Designing a nanobody against a bacterial DUF1330 protein

The target is a bacterial DUF1330 domain-containing protein, and the chain used here may be a single domain of it.

Target sequence: MTVYALNLFDIASRDEYRAYSKRSPQEVAKHGGRVVALGRFRESVTGDVEPRTVLILVEWDSKEAFDSYCNDPELADLHAHRENGASSYIWHLFDRLDDLRPLLKLE

The binder is a nanobody (VHH), with this starting sequence: QVQLVESGGALVQPGGSLRLSCAASGFTLPILDPRWYRQAPGKEREWVAGMNLLLKTISYEDSVKGRFTISRDDARNTVYLQMNSLKPEDTAVYYCNVYSGRSYWGQGTQVTVSS

Computed backbone of the complex, before any changes:
Amino acid sequence: MTVYALNLFDIASRDEYRAYSKRSPQEVAKHGGRVVALGRFRESVTGDVEPRTVLILVEWDSKEAFDSYCNDPELADLHAHRENGASSYIWHLFDRLDDLRPLLKLE
Amino acid sequence: QVQLVESGGALVQPGGSLRLSCAASGFTLPILDPRWYRQAPGKEREWVAGMNLLLKTISYEDSVKGRFTISRDDARNTVYLQMNSLKPEDTAVYYCNVYSGRSYWGQGTQVTVSS
């Protein structure tokens, strides 16, 4: 089942995140993911969550595909670059929906 | 109607070259992430090459680096895979995949590398 991975974070080290970003698109693609949106913080309209500077939305073929990326021991150095290069990291998974009916249904 | 049509698959000798094409039509949203996959008999489909136009990246699976080149013609809405120095291990059905609000697959084109 297709999932979205929401990534909201700040850049903590440009060199470390650059090292991550040079290699991660290939590894994400090999593991069944793709970046589908990239954003830079503009402003808060409403809400009480502290904003992060970077938005990256990744579509994964499945939860298992996402887990394979996160847990691949050959990518440990790559994940270290992400962890050192980014801070205030929010990483949430969402099941893809075709519409809102499953969430709006009342019994 | 959205369509992806691959073409260019053929029988070729080892060391030969082929150029695959993937013609896209009917898309109303931008194509952001064209890719090529391949599937050999009895094996899982594997990613071969891709470009992410949002990230402005081009990437290749290690076994094809230096031999295969992915490219795009924006005016014709067509994605290509230039395959050089072909090996028997490259024998597979090759599939085009694109992201345009969601993932779309072509039907595949057969590439056979045999002496």

The site on the target spans a helix bearing P25, Q26, A29 and K30, a strand running from G33 to L38, strand residues Y4 and E59, and loop residues R96 and D98. Numbering is sequential along each chain, with no antibody scheme. All structures and binding effects described here are computed predictions, not experimental measurements.

At the start, the nanobody's CDR1 lies by target R34, CDR2 covers the strand and part of the helix, and CDR3 reaches target E59. Framework residues W47 and Y60 meet the helix. Each step changes the nanobody and is compared with the reference, meaning the best design so far.

1. Q: What does L54Y+R102D do to the starting design? A: Predicted binding is greatly reduced, and both changes are dropped. Binder L54 in CDR2 rests on target V36 and A37, while R102 in CDR3 sits near the like-charged target R96. The variant cannot be placed reliably on the target. Tyrosine may be too bulky for the strand surface, but the two effects cannot be separated.

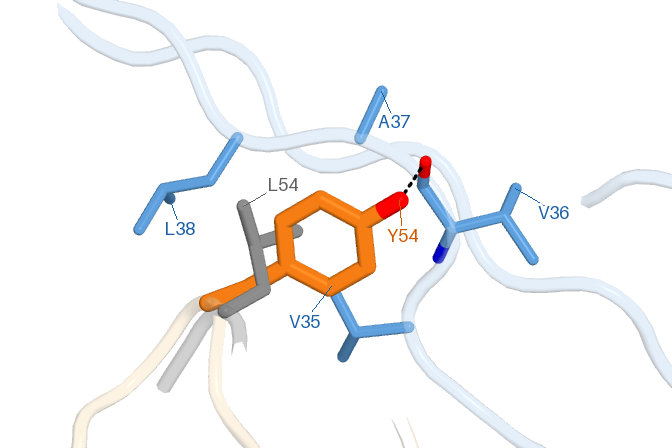
L54Y beside target V35 to L38, with the old side chain gray, the new one orange and target residues blue. In every panel, a dashed line is a polar contact in that particular model; the description keeps to bonds found in a majority of the models.

2. Q: How does R35Y in CDR1 fare? A: It gives a far poorer predicted binder and is set aside. Binder R35 lies against target A29 and R34, despite sharing the latter's charge, and hydrogen-bonds to the backbone of target G33. Tyrosine would remove the repulsion, yet no dependable binding mode emerges. Its rigid ring may not fit where a flexible chain does.

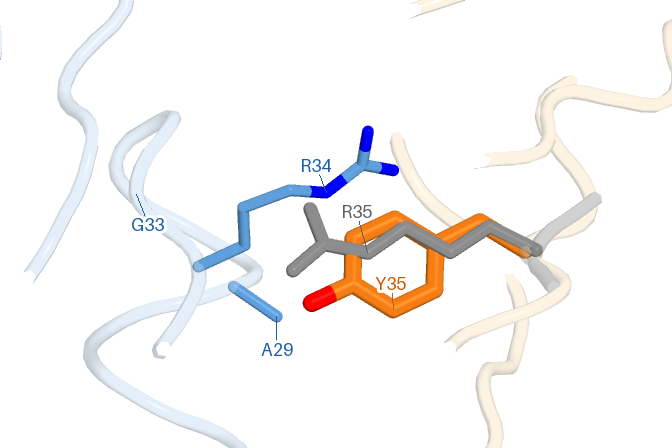
R35Y with target A29, G33 and R34.

3. Q: What happens with G101A in CDR3? A: Predicted binding is essentially unchanged, so glycine stays. Binder G101 has no consistent contact, whereas alanine makes a backbone hydrogen bond to target R96. Meanwhile, binder L54 loses touch with target A37, and the gain and loss may cancel.

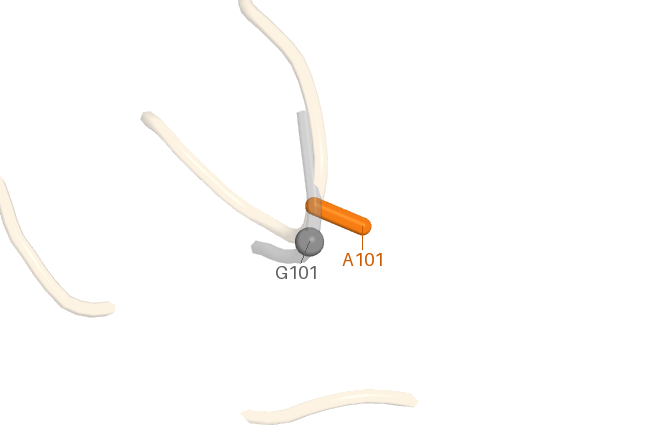
G101A, with no target residue near enough to draw.

4. Q: What is the effect of N52D in CDR2? A: It is predicted to impair binding severely, and the reference stands. Binder N52 hydrogen-bonds to the backbone of target V35, while the variant has no well-defined position on the target. Aspartate is similar in shape, but its charged side chain cannot donate a hydrogen bond, which may be what this backbone needs.

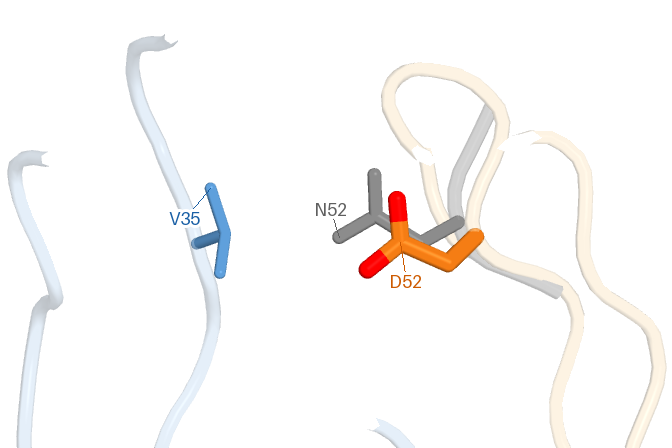
N52D next to target V35.

5. Q: What comes of R35Y+Y99L? A: The pair is predicted to bind much more weakly and is discarded. Binder Y99 in CDR3 lies across target R34, V36 and E59 and hydrogen-bonds to E59. Leucine has neither its ring nor its hydroxyl, and no reliable complex is found. Since R35Y alone already has such an effect, this says little about leucine.

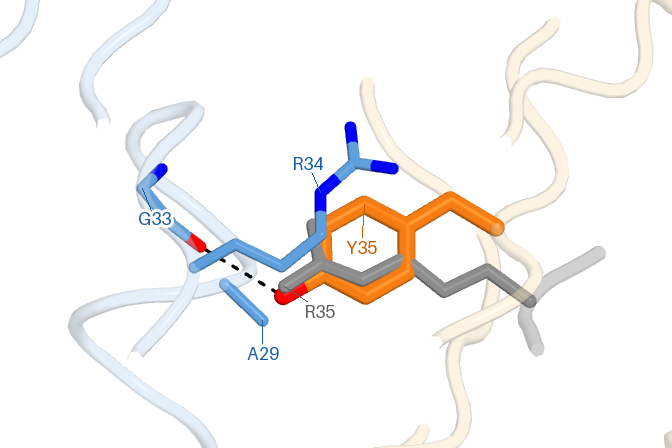
R35Y, one change of the pair, with target A29, G33 and R34.

6. Q: How does the design respond to L55W in CDR2? A: Predicted binding is sharply reduced, so leucine remains. Binder L55 touches target P25, V35 and L38, a hydrophobic patch between helix and strand. Tryptophan is also hydrophobic but may be too large here, although the variant's placement is too uncertain to show this.

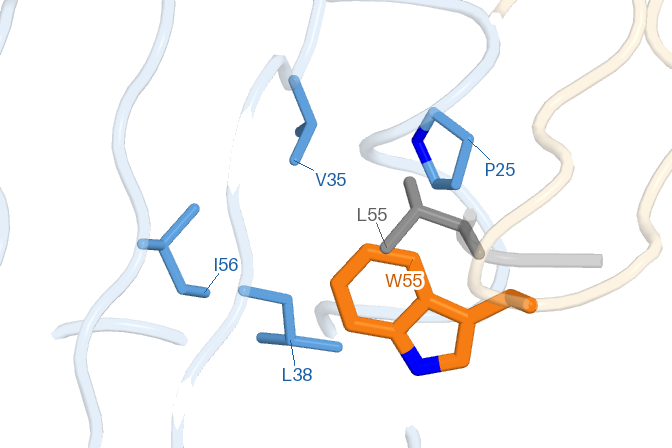
L55W among target P25, V35, L38 and I56.

7. Q: What does L54V do? A: Predicted binding is improved, and this design becomes the reference. Valine touches target V36 and A37, just as leucine does, so the contacts alone do not explain the gain. A shorter, less flexible hydrophobic side chain may settle more easily against the strand.

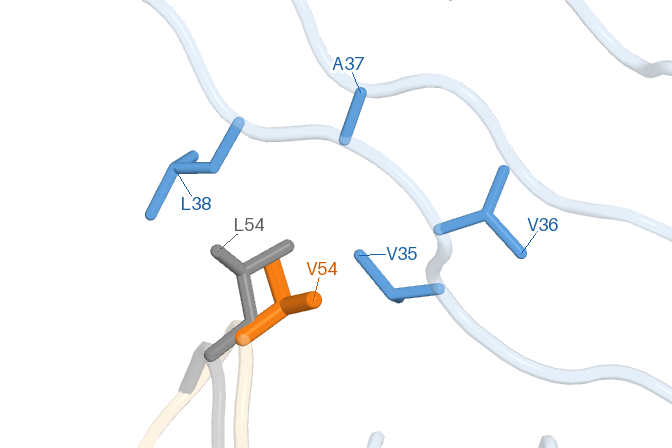
L54V against target V35 to L38.

8. Q: What about S59L in CDR2? A: The variant is a poorer predicted binder and is not kept. Binder S59 touches target Q26, and leucine reaches target P25 as well. Added contact need not mean a better fit: leucine may be too long to sit comfortably against the helix.

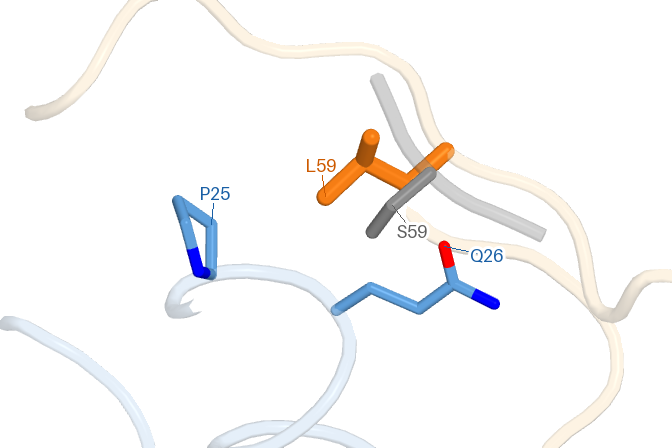
S59L beside target P25 and Q26.

9. Q: How does T57V+S59T, both in CDR2, turn out? A: It is predicted to bind more tightly, and both changes join L54V in the reference. At binder position 57, valine keeps the contact with target P25 while replacing a hydroxyl with a methyl. At 59, threonine keeps a hydroxyl and touches target P25 as well as Q26. More nonpolar surface around the proline ring plausibly helps, but neither change can be credited alone.

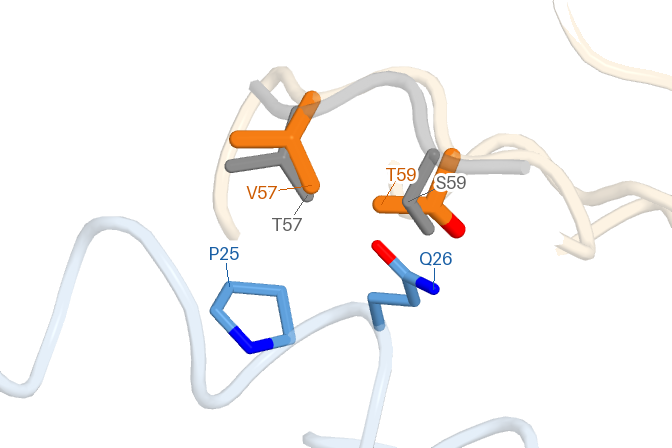
T57V+S59T with target P25 and Q26.

10. Q: What follows from K56R in CDR2? A: Predicted binding stays about level, and lysine is retained. Neither side chain makes a lasting contact with the target and both are positive, so the interface probably sees little difference.

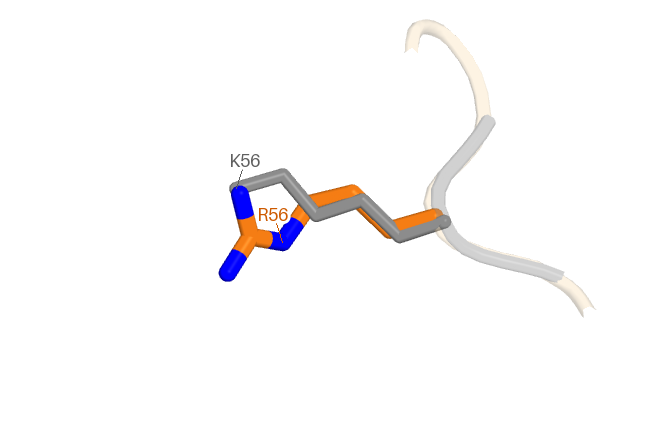
K56R, with no target residue within drawing distance.

11. Q: How does Y99Q affect the design? A: It is predicted to impair binding, so tyrosine stays. Glutamine still touches target E59 and makes a hydrogen bond to target T2 and a backbone one to R34. However, tyrosine's packing against target R34 and V36 and its hydrogen bond to E59 are gone. Elsewhere, binder R35 trades target A29 and G33 for a salt bridge with target D61, binder G101 gains a backbone bond to target R96, and binder D33 loses one to target R34. The new polar contacts apparently do not make up for what the ring provides.

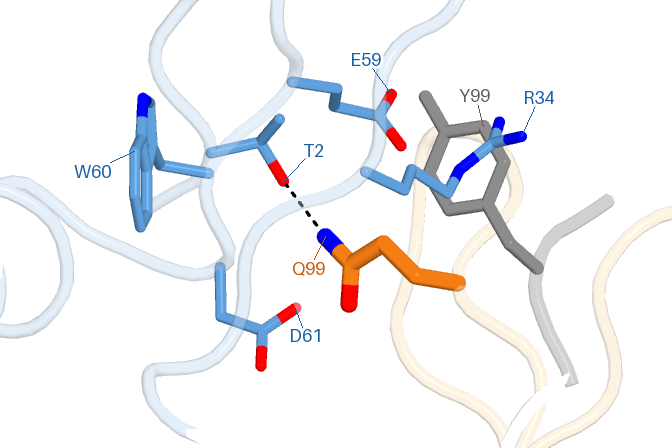
Y99Q, with the old binder laid onto the new pose, near target T2, R34, E59, W60 and D61.

12. Q: What is the result of V54I+T59S? A: Predicted binding is reduced, and neither change is adopted. Isoleucine adds target V35 to the contacts with V36 and A37, while serine keeps target Q26 but gives up P25. The cost could come from extra bulk at the strand, lost contact at the helix, or both.

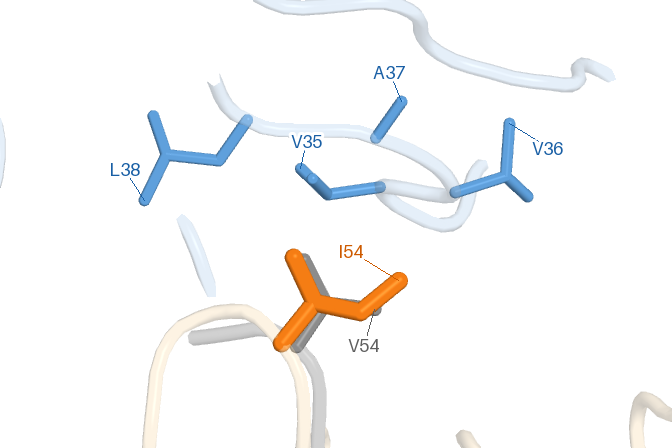
V54I alongside target V35 to L38.

13. Q: What happens with N52T? A: This is a much poorer predicted binder, and asparagine is kept. No trustworthy arrangement of the complex is found. Threonine can donate a hydrogen bond, but it is shorter and branched and may not reach the backbone of target V35. Together with N52D, this suggests that both the length and the amide of asparagine matter.

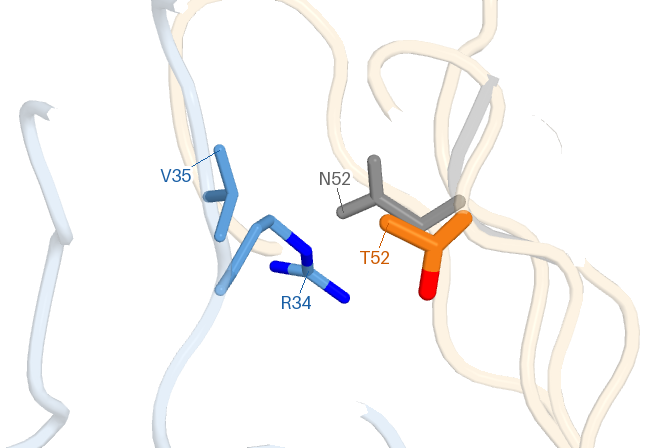
N52T near target R34 and V35.

14. Q: How does R35S fare? A: Predicted binding is about the same, and the reference keeps arginine. Serine holds none of arginine's contacts with target A29, G33 and R34. Binder D33 also loses its packing and backbone bond with target R34, and binder V57 leaves target P25. Relief of charge repulsion may offset these losses. The result with R35Y thus seems to reflect the added ring more than the missing arginine.

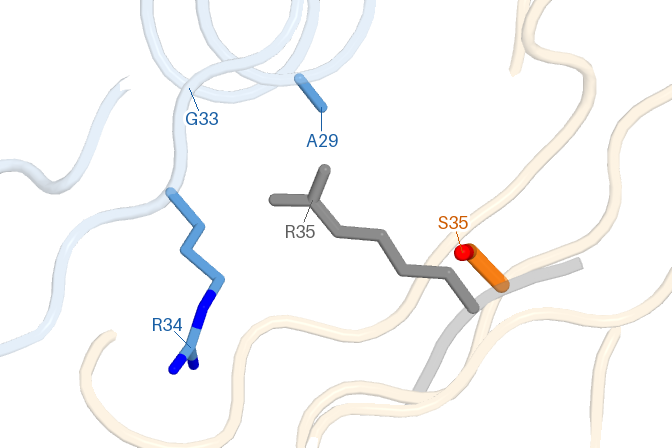
R35S facing target A29, G33 and R34.

15. Q: What does P34M in CDR1 do? A: It is predicted to improve binding and is carried into the reference. Neither proline nor methionine steadily touches the target, and binder D33 loses a backbone hydrogen bond to target R34, so the contacts offer no explanation. An effect on the shape or internal packing of CDR1 is possible.

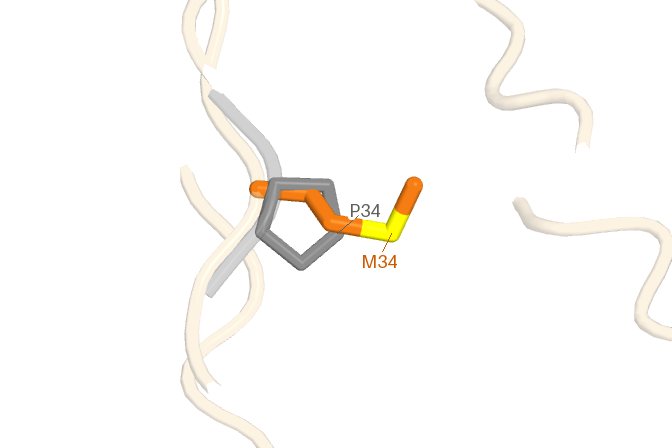
P34M, with no target residue close enough to appear.

16. Q: What does L55W do in the current reference? A: The variant is predicted to bind more weakly, and leucine stays. Binder L55 now touches target P25 and V35, and tryptophan extends this to L38. The penalty is milder than in step 6, but both results suggest that the large ring fits this patch less well than leucine.

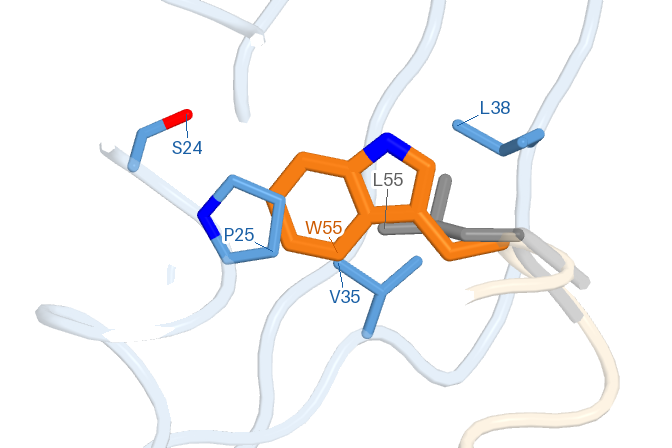
L55W with target S24, P25, V35 and L38.

17. Q: What is the effect of D33N in CDR1? A: Predicted binding is greatly reduced, so aspartate remains. Binder D33 rests against target R34 and forms a salt bridge with it. Asparagine has nearly the same size but no charge, and the variant finds no convincing binding mode. The charge pair therefore looks like an anchor of the interface.

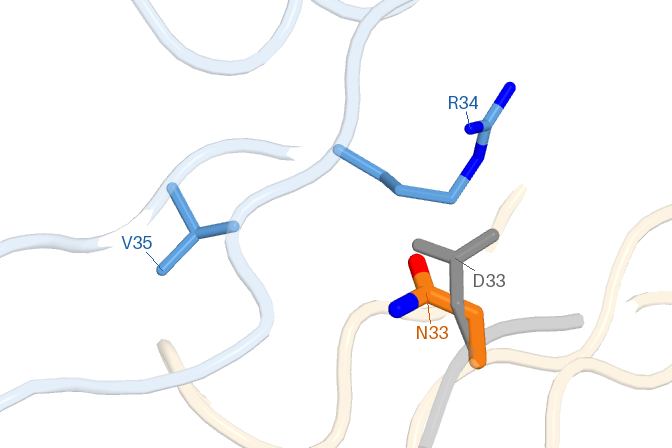
D33N beside target R34 and V35.

18. Q: How does L32F+V54T turn out? A: It is predicted to bind far more weakly and is left behind. Binder L32 in CDR1 touches target V36, a contact phenylalanine does not hold. Binder V54 now covers target V35, V36 and A37, and threonine also loses V36. Binder R102 loses a salt bridge with target D98 as well. Uncovering the hydrophobic V36 may be the main cost, though each change's share is unknown.

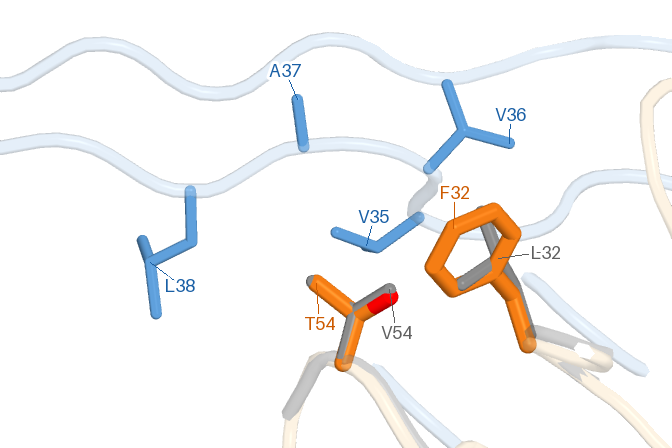
L32F+V54T around target V35 to L38.

19. Q: What comes of T59D+Y99D? A: The pair is predicted to impair binding severely, and the reference stands. Binder T59 meets target P25 and Q26, and binder Y99 covers target R34, V36 and E59, but the variant cannot be positioned with any certainty. Aspartate could bring charge against the proline at one position and repel the glutamate at the other. Either or both may be responsible.

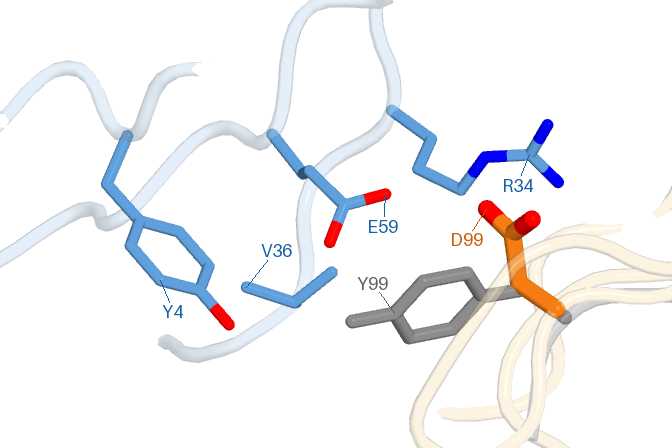
Y99D, with the variant laid onto the earlier design's pose, near target Y4, R34, V36 and E59.

The best design overall is the reference from step 15, P34M+L54V+T57V+S59T. It is a far better predicted binder than the starting nanobody, and its interface is modelled with confidence.

Final sequence: QVQLVESGGALVQPGGSLRLSCAASGFTLPILDMRWYRQAPGKEREWVAGMNLVLKVITYEDSVKGRFTISRDDARNTVYLQMNSLKPEDTAVYYCNVYSGRSYWGQGTQVTVSS

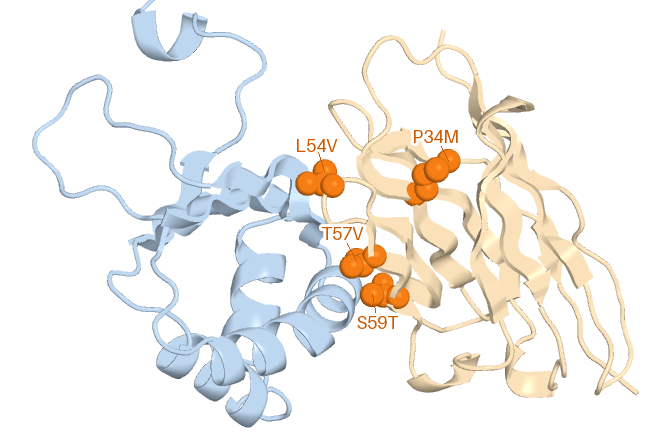
The whole final complex, with the target pale blue, the binder pale orange and side chains that differ from the start as orange spheres.

For this target, the predictions favor a binder that surrounds target R34, with a negative charge at binder position 33, a hydrogen bond from N97, and a tyrosine at 99 that also bonds to target E59. They favor asparagine at binder 52 for the backbone of target V35. Framework residues W47, Y60, D62 and K65 all meet target Q26 in the final model, though they, like N97, are never varied.

Along the hydrophobic strand and around target P25, the predictions favor modest side chains on the binder: leucine at 32 and 55, valine at 54, and valine at 57 paired with threonine at 59. Methionine is preferred to proline at binder 34, without steady target contact. The changes to avoid are large rings at binder 35 and 55, leucine at 59, aspartate or threonine at 52, and loss of the charge at 33 or the tyrosine at 99.